Target, ferrous iron transport protein A (Terrabacteria group): MTLDQLRQDDHATVVAVDSRGGDRRRLMDLGLLPGTKIRVHMKSPLGDPTAYLVRGSVVALRRSQARHIRIEAHDAQEPT

Starting antibody Fv: VH: QVQLQQPGTDLVKPGASVKLSCKASGYTFTDSTIHWVKQRPGQGLEWIGNINPGNGKVNQNEKFKNKATLTVDKSSSTAYMHLSSLTSEDSAVYYCAIGINGDDYWGQGTTLTVSS VL: DIVMTQSQKFMSTSVGDRVSVTCKASQNVLMMLAWYQQKPGQSPKALIYSADTRLSGVPDRFTGSGSGTDFTLTISDVQSEDLTEYFCEQELYLPFTFGGGTKLEIK

The predicted pose of the binder on its target:
């Protein structure tokens, strides 16, 4: 699945970044690397953009950016 | 045709409680989080909170934590906001709203009047 | 709470003009900003999301710009139906917060 499909409060691990060139570099500089854990911080009411928590930082991505990031999703069940 | 139906007006006495309704139709009720917004003349718009009808999760503005309680009834596709201990400060128009497929839909608003 | 400031509550303009409504956030909201229009007696309606992206059916005379703390809604070729009220809203941190509104008036 792709990152734009991740629901509010769900988390995932990044599998790959399929963007090219400068877009790929910018996403990787933001910490969107294979193996990185990521979760939805805040999904806007209209579904775009979405803010993600990546390595302790909040990063906002448009759907057009997030759909190029492949993920392996996990349930939103958080231990206390 | 997506619709959110709200009663147009409600008149209540100070100290009472009221349960405002927002009946959804034209989409899958559990697919969109429902937001509640308060509008007083001269005070602008205030976000009260939201509720995810799919899992019942509520996010709420701390300002309203002792004032408003958000619930849903999936069987009737209706969201509710319960307002307690009403004062004149609670006199306002209350909207429910959703986002679907890159569009927003709002109820027409309920005008709540808290009158002595 | 993040304070959203629309410094002008009223703006005078004429049909056919270009007008810009400003919105300033008290802290960085990235591009998690929406613009709403509200006509008298009606519910708000979203015009812009992601700071710069128009909703479907919104005329292209409406343009959103900015990021971080400073945002602008620009209306080119103002029409009579545009002479109403506009609010910005940040959507990065709870509680979501609105600007105080800017009302466009004739002249």

The site spans the target strands His41–Ser44, Thr50–Ala51 and Val58–Ala60, with loop residues Asp9, Pro45, Leu46, Asp48, Pro49 and Arg62. Antibody residues carry H: or L: for the heavy or light chain, target residues have no prefix, and numbering is sequential along each chain. All structures and changes in binding are computed, not measured. Each trial modifies the parent, the best design so far, and only improvements are carried forward.

Trial 1 is H:Asp103Tyr/L:Tyr93Glu. H:Asp103 in CDR-H3 grazes Leu46, and L:Tyr93 in CDR-L3 rests against His41. Following these substitutions, the target is predicted to be bound better than by the starting design, and the variant becomes the parent. L:Glu93 hydrogen-bonds to His41, while H:Tyr103 still only grazes Leu46. A carboxylate may suit the imidazole better than an aromatic ring does, though either substitution could contribute.

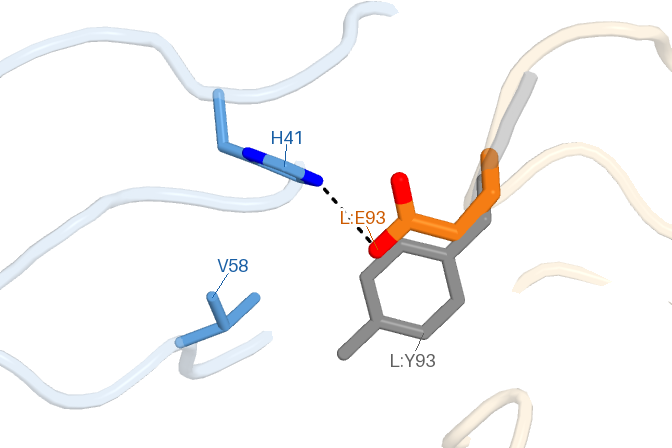
L:Tyr93Glu beside His41 and Val58, with the old side chain gray, the new one orange and target residues blue. Each close-up shows one of several predicted models, with close polar atoms joined by dashes; the text goes by what most predictions agree on, which may be fewer bonds.

Trial 2 is H:Gly102Arg/L:Ser50Val. The CDR-H3 glycine brushes Leu46, and the CDR-L2 serine lies against Pro49. Predicted binding versus the parent: weaker. H:Arg102 gains a backbone hydrogen bond with Leu46 and a salt bridge with Asp48, but sits near Arg63. L:Val50 contacts Asp48, Pro49 and Arg62, while L:Met31 loses Pro49 and Leu61. Charge repulsion and disturbed packing may outweigh the gains.

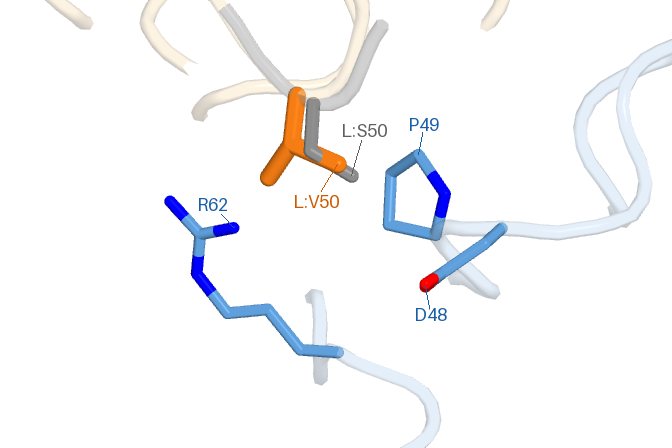
L:Ser50Val with Asp48, Pro49 and Arg62.

Trial 3, H:Gly102Val/L:Leu92Met, changes the same glycine and a CDR-L3 leucine whose backbone hydrogen-bonds to His41. Here the prediction is that binding is sharply down. The complex cannot be placed reliably, so the new contacts are unknown. Branched valine may restrict a loop shape that glycine allows.

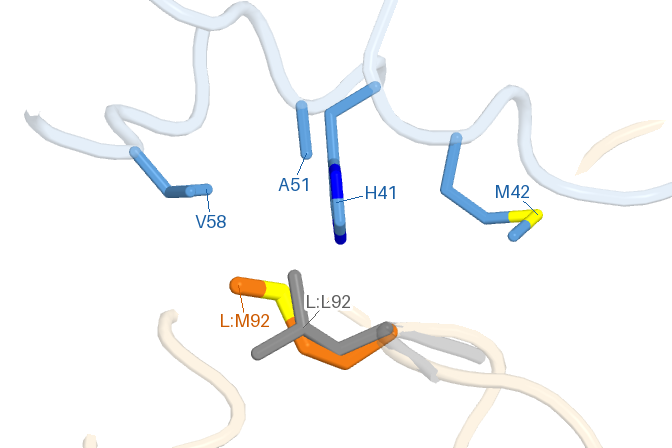
L:Leu92Met overlaid on the parent's pose, with His41, Met42, Ala51 and Val58.

Trial 4 is H:Ile100Ala/L:Phe96His. H:Ile100 in CDR-H3 has no lasting target contact, whereas L:Phe96 in CDR-L3 covers Met42 and Pro45. In this variant, computed recognition of the target is far poorer than in the parent. No dependable pose emerges. Polar histidine may be a poor partner for two nonpolar residues, and alanine may leave a cavity within the antibody.

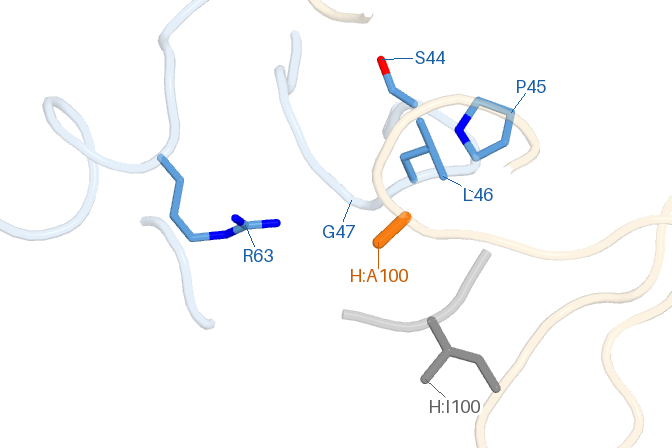
H:Ile100Ala overlaid on the parent's pose, with Ser44, Pro45, Leu46, Gly47 and Arg63.

Trial 5 is H:Lys57Glu/L:Ser50Asn. The CDR-H2 lysine forms a salt bridge with Asp9, and the serine touches Pro49. Modelled with the target, the variant appears to be a much weaker binder. H:Glu57 puts a negative charge near Asp9, probably turning attraction into repulsion. L:Asn50 meets Pro49 and Arg62, while L:Met31 loses Pro49, Ala60 and Leu61. As with valine, a larger residue at L:50 may displace that methionine.

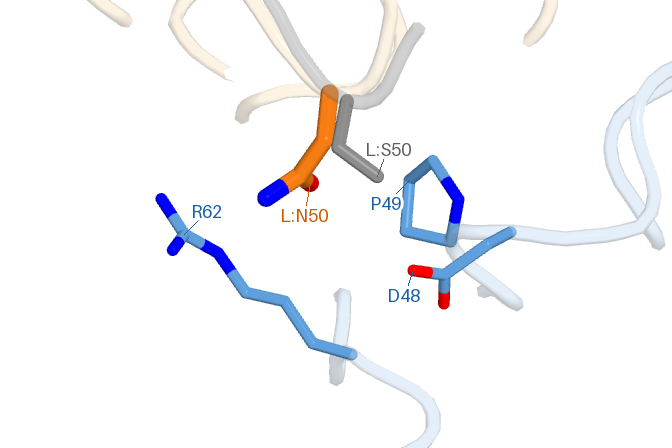
L:Ser50Asn with Asp48, Pro49 and Arg62.

Trial 6, H:Ile100Tyr/L:Leu33Phe, changes residues in CDR-H3 and CDR-L1 that make no persistent contact with the target. The target is expected to be bound better than by the parent, and both substitutions are kept. Neither new ring engages the target steadily, so contacts do not explain the gain. The rings might support the binding loops from within.

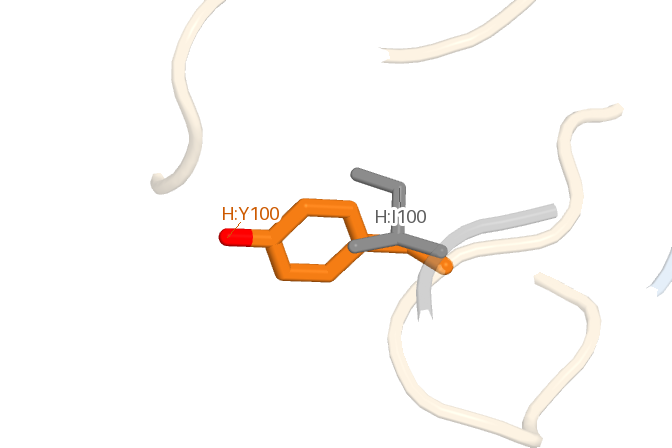
H:Ile100Tyr, with no target residue near enough to draw.

Trial 7 is H:Lys57Arg/L:Leu92Phe. The lysine pairs with Asp9, and the leucine's backbone bonds to His41. Computed binding versus the parent: much weaker. Both interactions survive, and L:Phe92 adds packing against His41 and Val58, but L:Glu93 loses its hydrogen bond to His41. The ring may crowd its neighbour out of position.

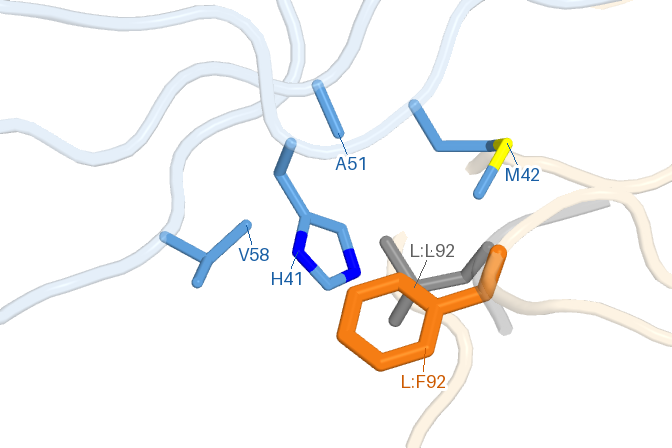
L:Leu92Phe with His41, Met42, Ala51 and Val58.

Trial 8, L:Leu94Val/L:Phe96Ile, alters two CDR-L3 residues that lie against Met42, the second also against Pro45. The prediction is that binding is far down. The smaller side chains keep those partners. Elsewhere, H:Lys57 packs against Asp9, H:Gly99 gains a backbone hydrogen bond with Pro45, and H:Asp104 reaches Leu46. These contacts do not account for the loss, although the fit around Met42 may be looser.

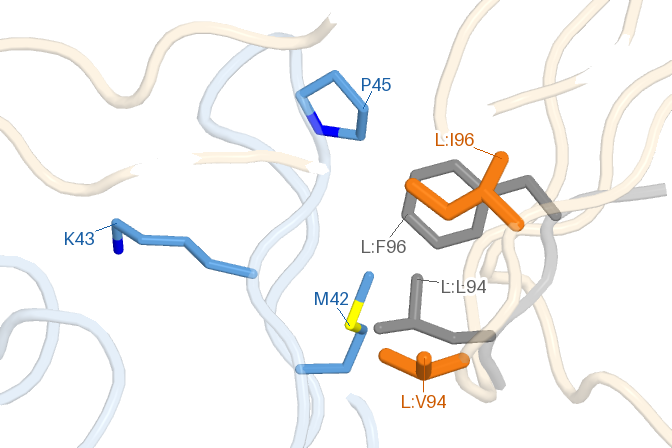
L:Leu94Val/L:Phe96Ile with Met42, Lys43 and Pro45.

Trial 9 is H:Gly102Arg/L:Glu91Arg. The glycine skims Leu46, while L:Glu91 in CDR-L3 hydrogen-bonds to Ser44 and rests on Pro45. In this variant, predicted recognition is far poorer than in the parent. The binding geometry is uncertain. Arginine at L:91 replaces a hydrogen-bond acceptor with a longer, oppositely charged donor, which may not fit beside Ser44.

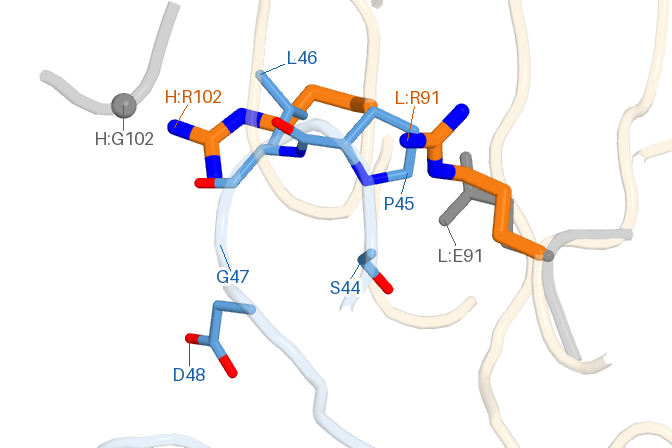
H:Gly102Arg/L:Glu91Arg overlaid on the parent's pose, with Ser44 through Asp48.

Trial 10, L:Leu92Phe/L:Phe96Ile, changes the leucine bonded to His41 and the ring over Met42 and Pro45. In the modelled complex, the variant seems a weaker binder than the parent. L:Phe92 again meets His41 and Val58, and the L:Glu93 hydrogen bond again disappears, supporting the crowding explanation. L:Ile96 lacks the Pro45 contact and L:Leu55 loses Leu46. New packing of L:Met32 against Met42 and L:Glu91 against Ser44 apparently does not compensate.

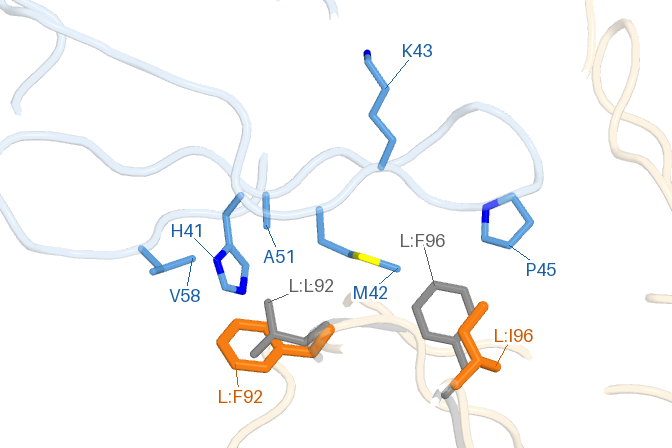
L:Leu92Phe/L:Phe96Ile with His41, Met42, Pro45 and Val58.

Trial 11 is L:Leu92Gly/L:Glu93Tyr, at two residues that hydrogen-bond to His41. Following these substitutions, the target is predicted to be bound far worse than by the parent. L:Gly92 keeps the backbone bond, but L:Tyr93 merely leans on His41, while L:Met32 and L:Glu91 add packing against Ser44. A floppier loop and the missing glutamate bond are both plausible causes.

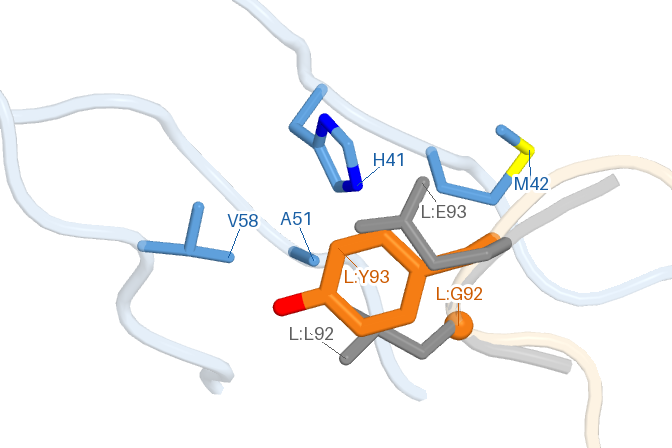
L:Leu92Gly/L:Glu93Tyr with His41, Met42, Ala51 and Val58.

Trial 12 is H:Tyr103Leu/L:Glu91Val. The tyrosine grazes Leu46, and the glutamate bonds to Ser44 and touches Pro45. Expected binding versus the parent: weaker. H:Leu103 stays peripheral, and L:Val91 contacts Ser44 and Pro45 without the hydrogen bond. Losing that bond may cost more than is recovered as H:Gly99 bonds to the Pro45 backbone and H:Asp104 meets Leu46.

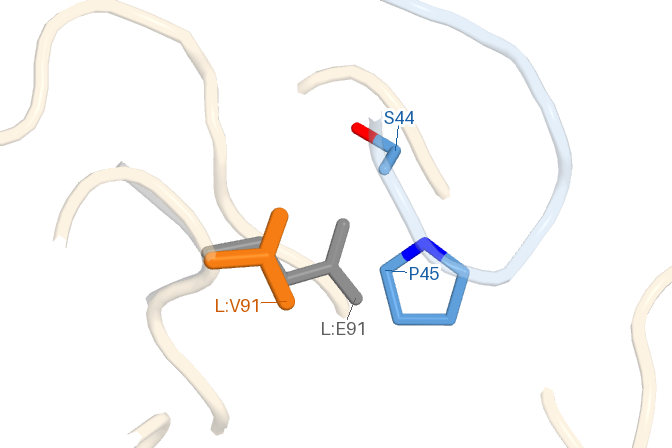
L:Glu91Val with Ser44 and Pro45.

Trial 13, H:Tyr103Asp/L:Leu92His, restores the original residue at the edge of Leu46 and replaces the leucine bonded to His41. The computed call is that binding is steeply down. Both positions keep their contacts and L:Met32 gains Ser44, leaving the drop unexplained. The more polar side chains may weaken packing within the antibody.

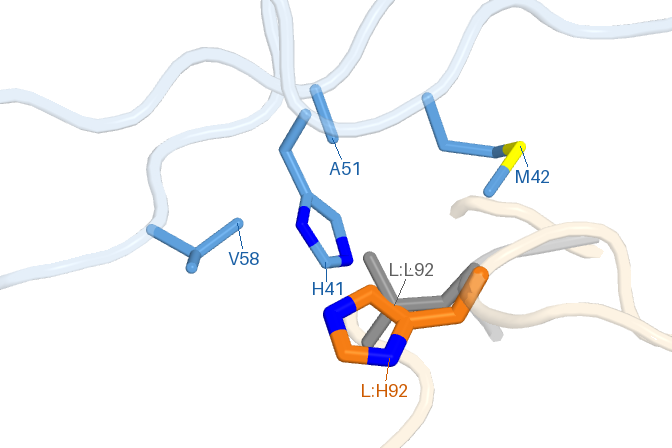
L:Leu92His with His41, Met42, Ala51 and Val58.

Trial 14 is L:Tyr49His/L:Leu92Trp. The framework tyrosine lies against Leu46 and Asp48, and the leucine bonds to His41. In this variant, modelled recognition is much poorer than in the parent. No trustworthy pose is available. Tryptophan may be too bulky beside His41, and histidine offers Leu46 less nonpolar surface.

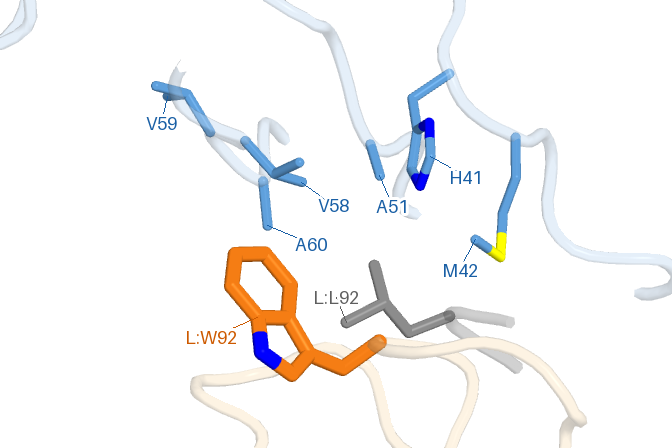
L:Leu92Trp with His41, Met42, Ala51 and Val58 through Ala60.

Trial 15 is L:Met32His/L:Ser50Glu. The CDR-L1 methionine stretches across Pro49, Thr50, Ala51 and Ala60, and the serine adjoins Pro49. Modelled with the target, the variant looks like a far weaker binder. Its placement is unresolved. A rigid, polar histidine probably fits this largely nonpolar patch badly, and glutamate could be repelled by Asp48.

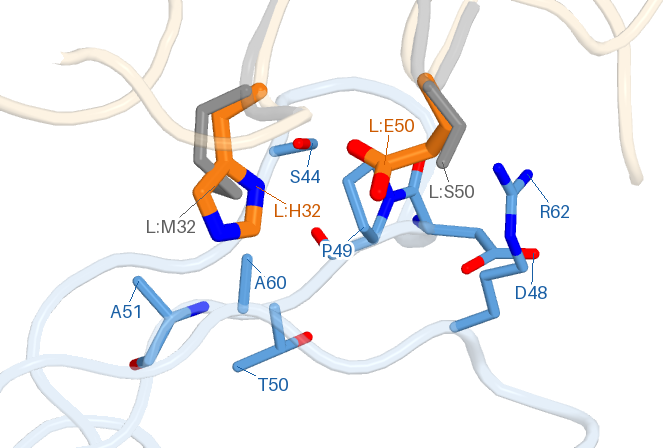
L:Met32His/L:Ser50Glu overlaid on the parent's pose, with Asp48 through Ala51, Ala60 and Arg62.

Trial 16 is H:Tyr103Glu/L:Glu93Arg. The tyrosine brushes Leu46, and the glutamate hydrogen-bonds to His41. After these substitutions, the target is expected to be bound worse than by the parent. H:Glu103 remains marginal, and L:Arg93 only skims His41. This fits a preference for a hydrogen-bond acceptor at L:93, though the lost tyrosine may also matter.

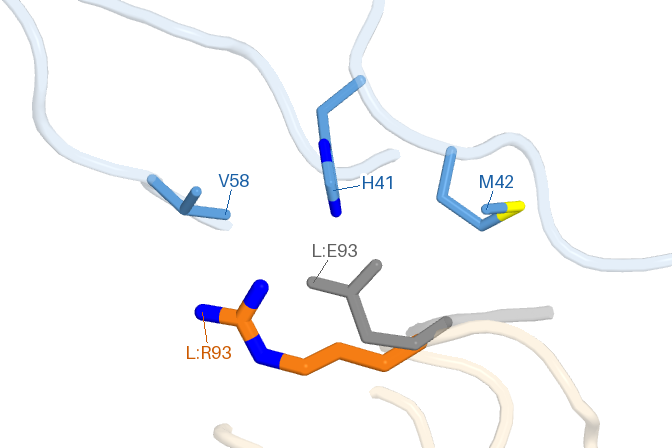
L:Glu93Arg with His41, Met42 and Val58.

Trial 17 is H:Ile34Val/L:Met31Ile. The CDR-H1 isoleucine has no stable target contact, and in this parent the CDR-L1 methionine rests against Arg62. Predicted binding versus the parent: stronger, so both substitutions are kept. L:Ile31 contacts Pro49 as well as Arg62, while H:Val34 stays off the target. The branched side chain may fit the proline ring better, though an indirect effect of H:Val34 cannot be excluded.

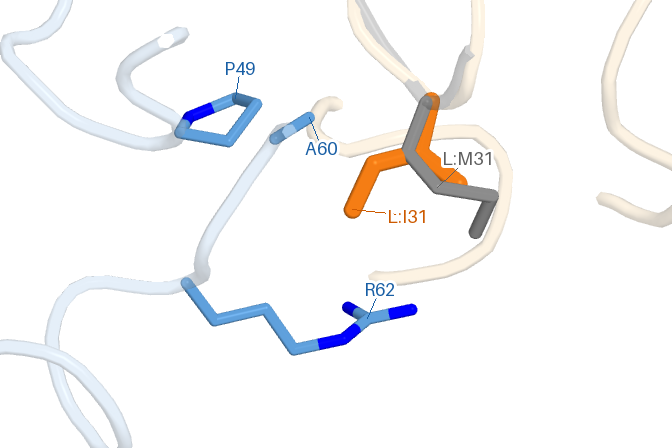
L:Met31Ile with Pro49, Ala60 and Arg62.

The best design combines H:Ile34Val/H:Ile100Tyr/H:Asp103Tyr with L:Met31Ile/L:Leu33Phe/L:Tyr93Glu. Its interface is modelled with confidence, and it is predicted to bind far better than the starting Fv.

Final sequence: VH: QVQLQQPGTDLVKPGASVKLSCKASGYTFTDSTVHWVKQRPGQGLEWIGNINPGNGKVNQNEKFKNKATLTVDKSSSTAYMHLSSLTSEDSAVYYCAIGYNGYDYWGQGTTLTVSS VL: DIVMTQSQKFMSTSVGDRVSVTCKASQNVLIMFAWYQQKPGQSPKALIYSADTRLSGVPDRFTGSGSGTDFTLTISDVQSEDLTEYFCEQELELPFTFGGGTKLEIK

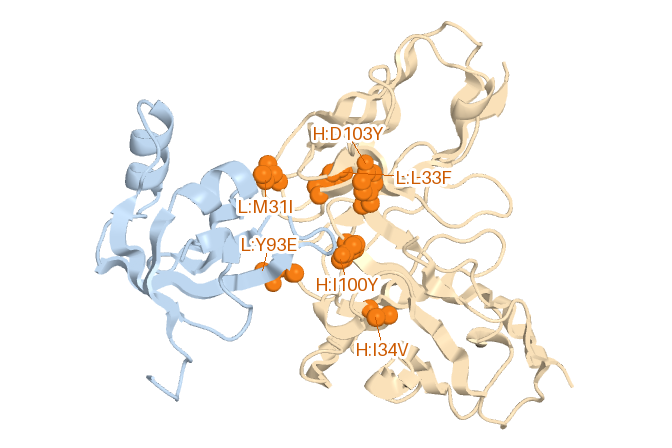
The final complex, with the target pale blue, the antibody pale orange and side chains that differ from the start as orange spheres.

The predictions favor an interface carried mainly by the light chain, with nonpolar side chains over the target's nonpolar patches. L:Leu30, L:Ile31 and L:Met32 together cover Pro49–Ala51 and Val58–Ala60. L:Leu94 and L:Phe96 meet Met42, L:Phe96 and H:His35 meet Pro45, and L:Tyr49 and L:Leu55 flank Leu46. The favored polar partners are L:Glu93 for His41 and L:Glu91 beside Ser44, while L:Asp52 and L:Thr53, which were never varied, hold Arg62. Aromatic residues at H:100, H:103 and L:33 accompany predicted gains despite little or no target contact.

Because the substitutions come in pairs, preferences at single positions are inferences. The predictions favor keeping L:Ser50 and H:Gly102 small and retaining L:Leu92, since variants with methionine, phenylalanine, glycine, histidine or tryptophan there all fare worse. They disfavor histidine at L:32 or L:96, smaller side chains over Met42, like charges near Asp9 or Arg63, and extra packing that costs the L:Glu93 hydrogen bond to His41.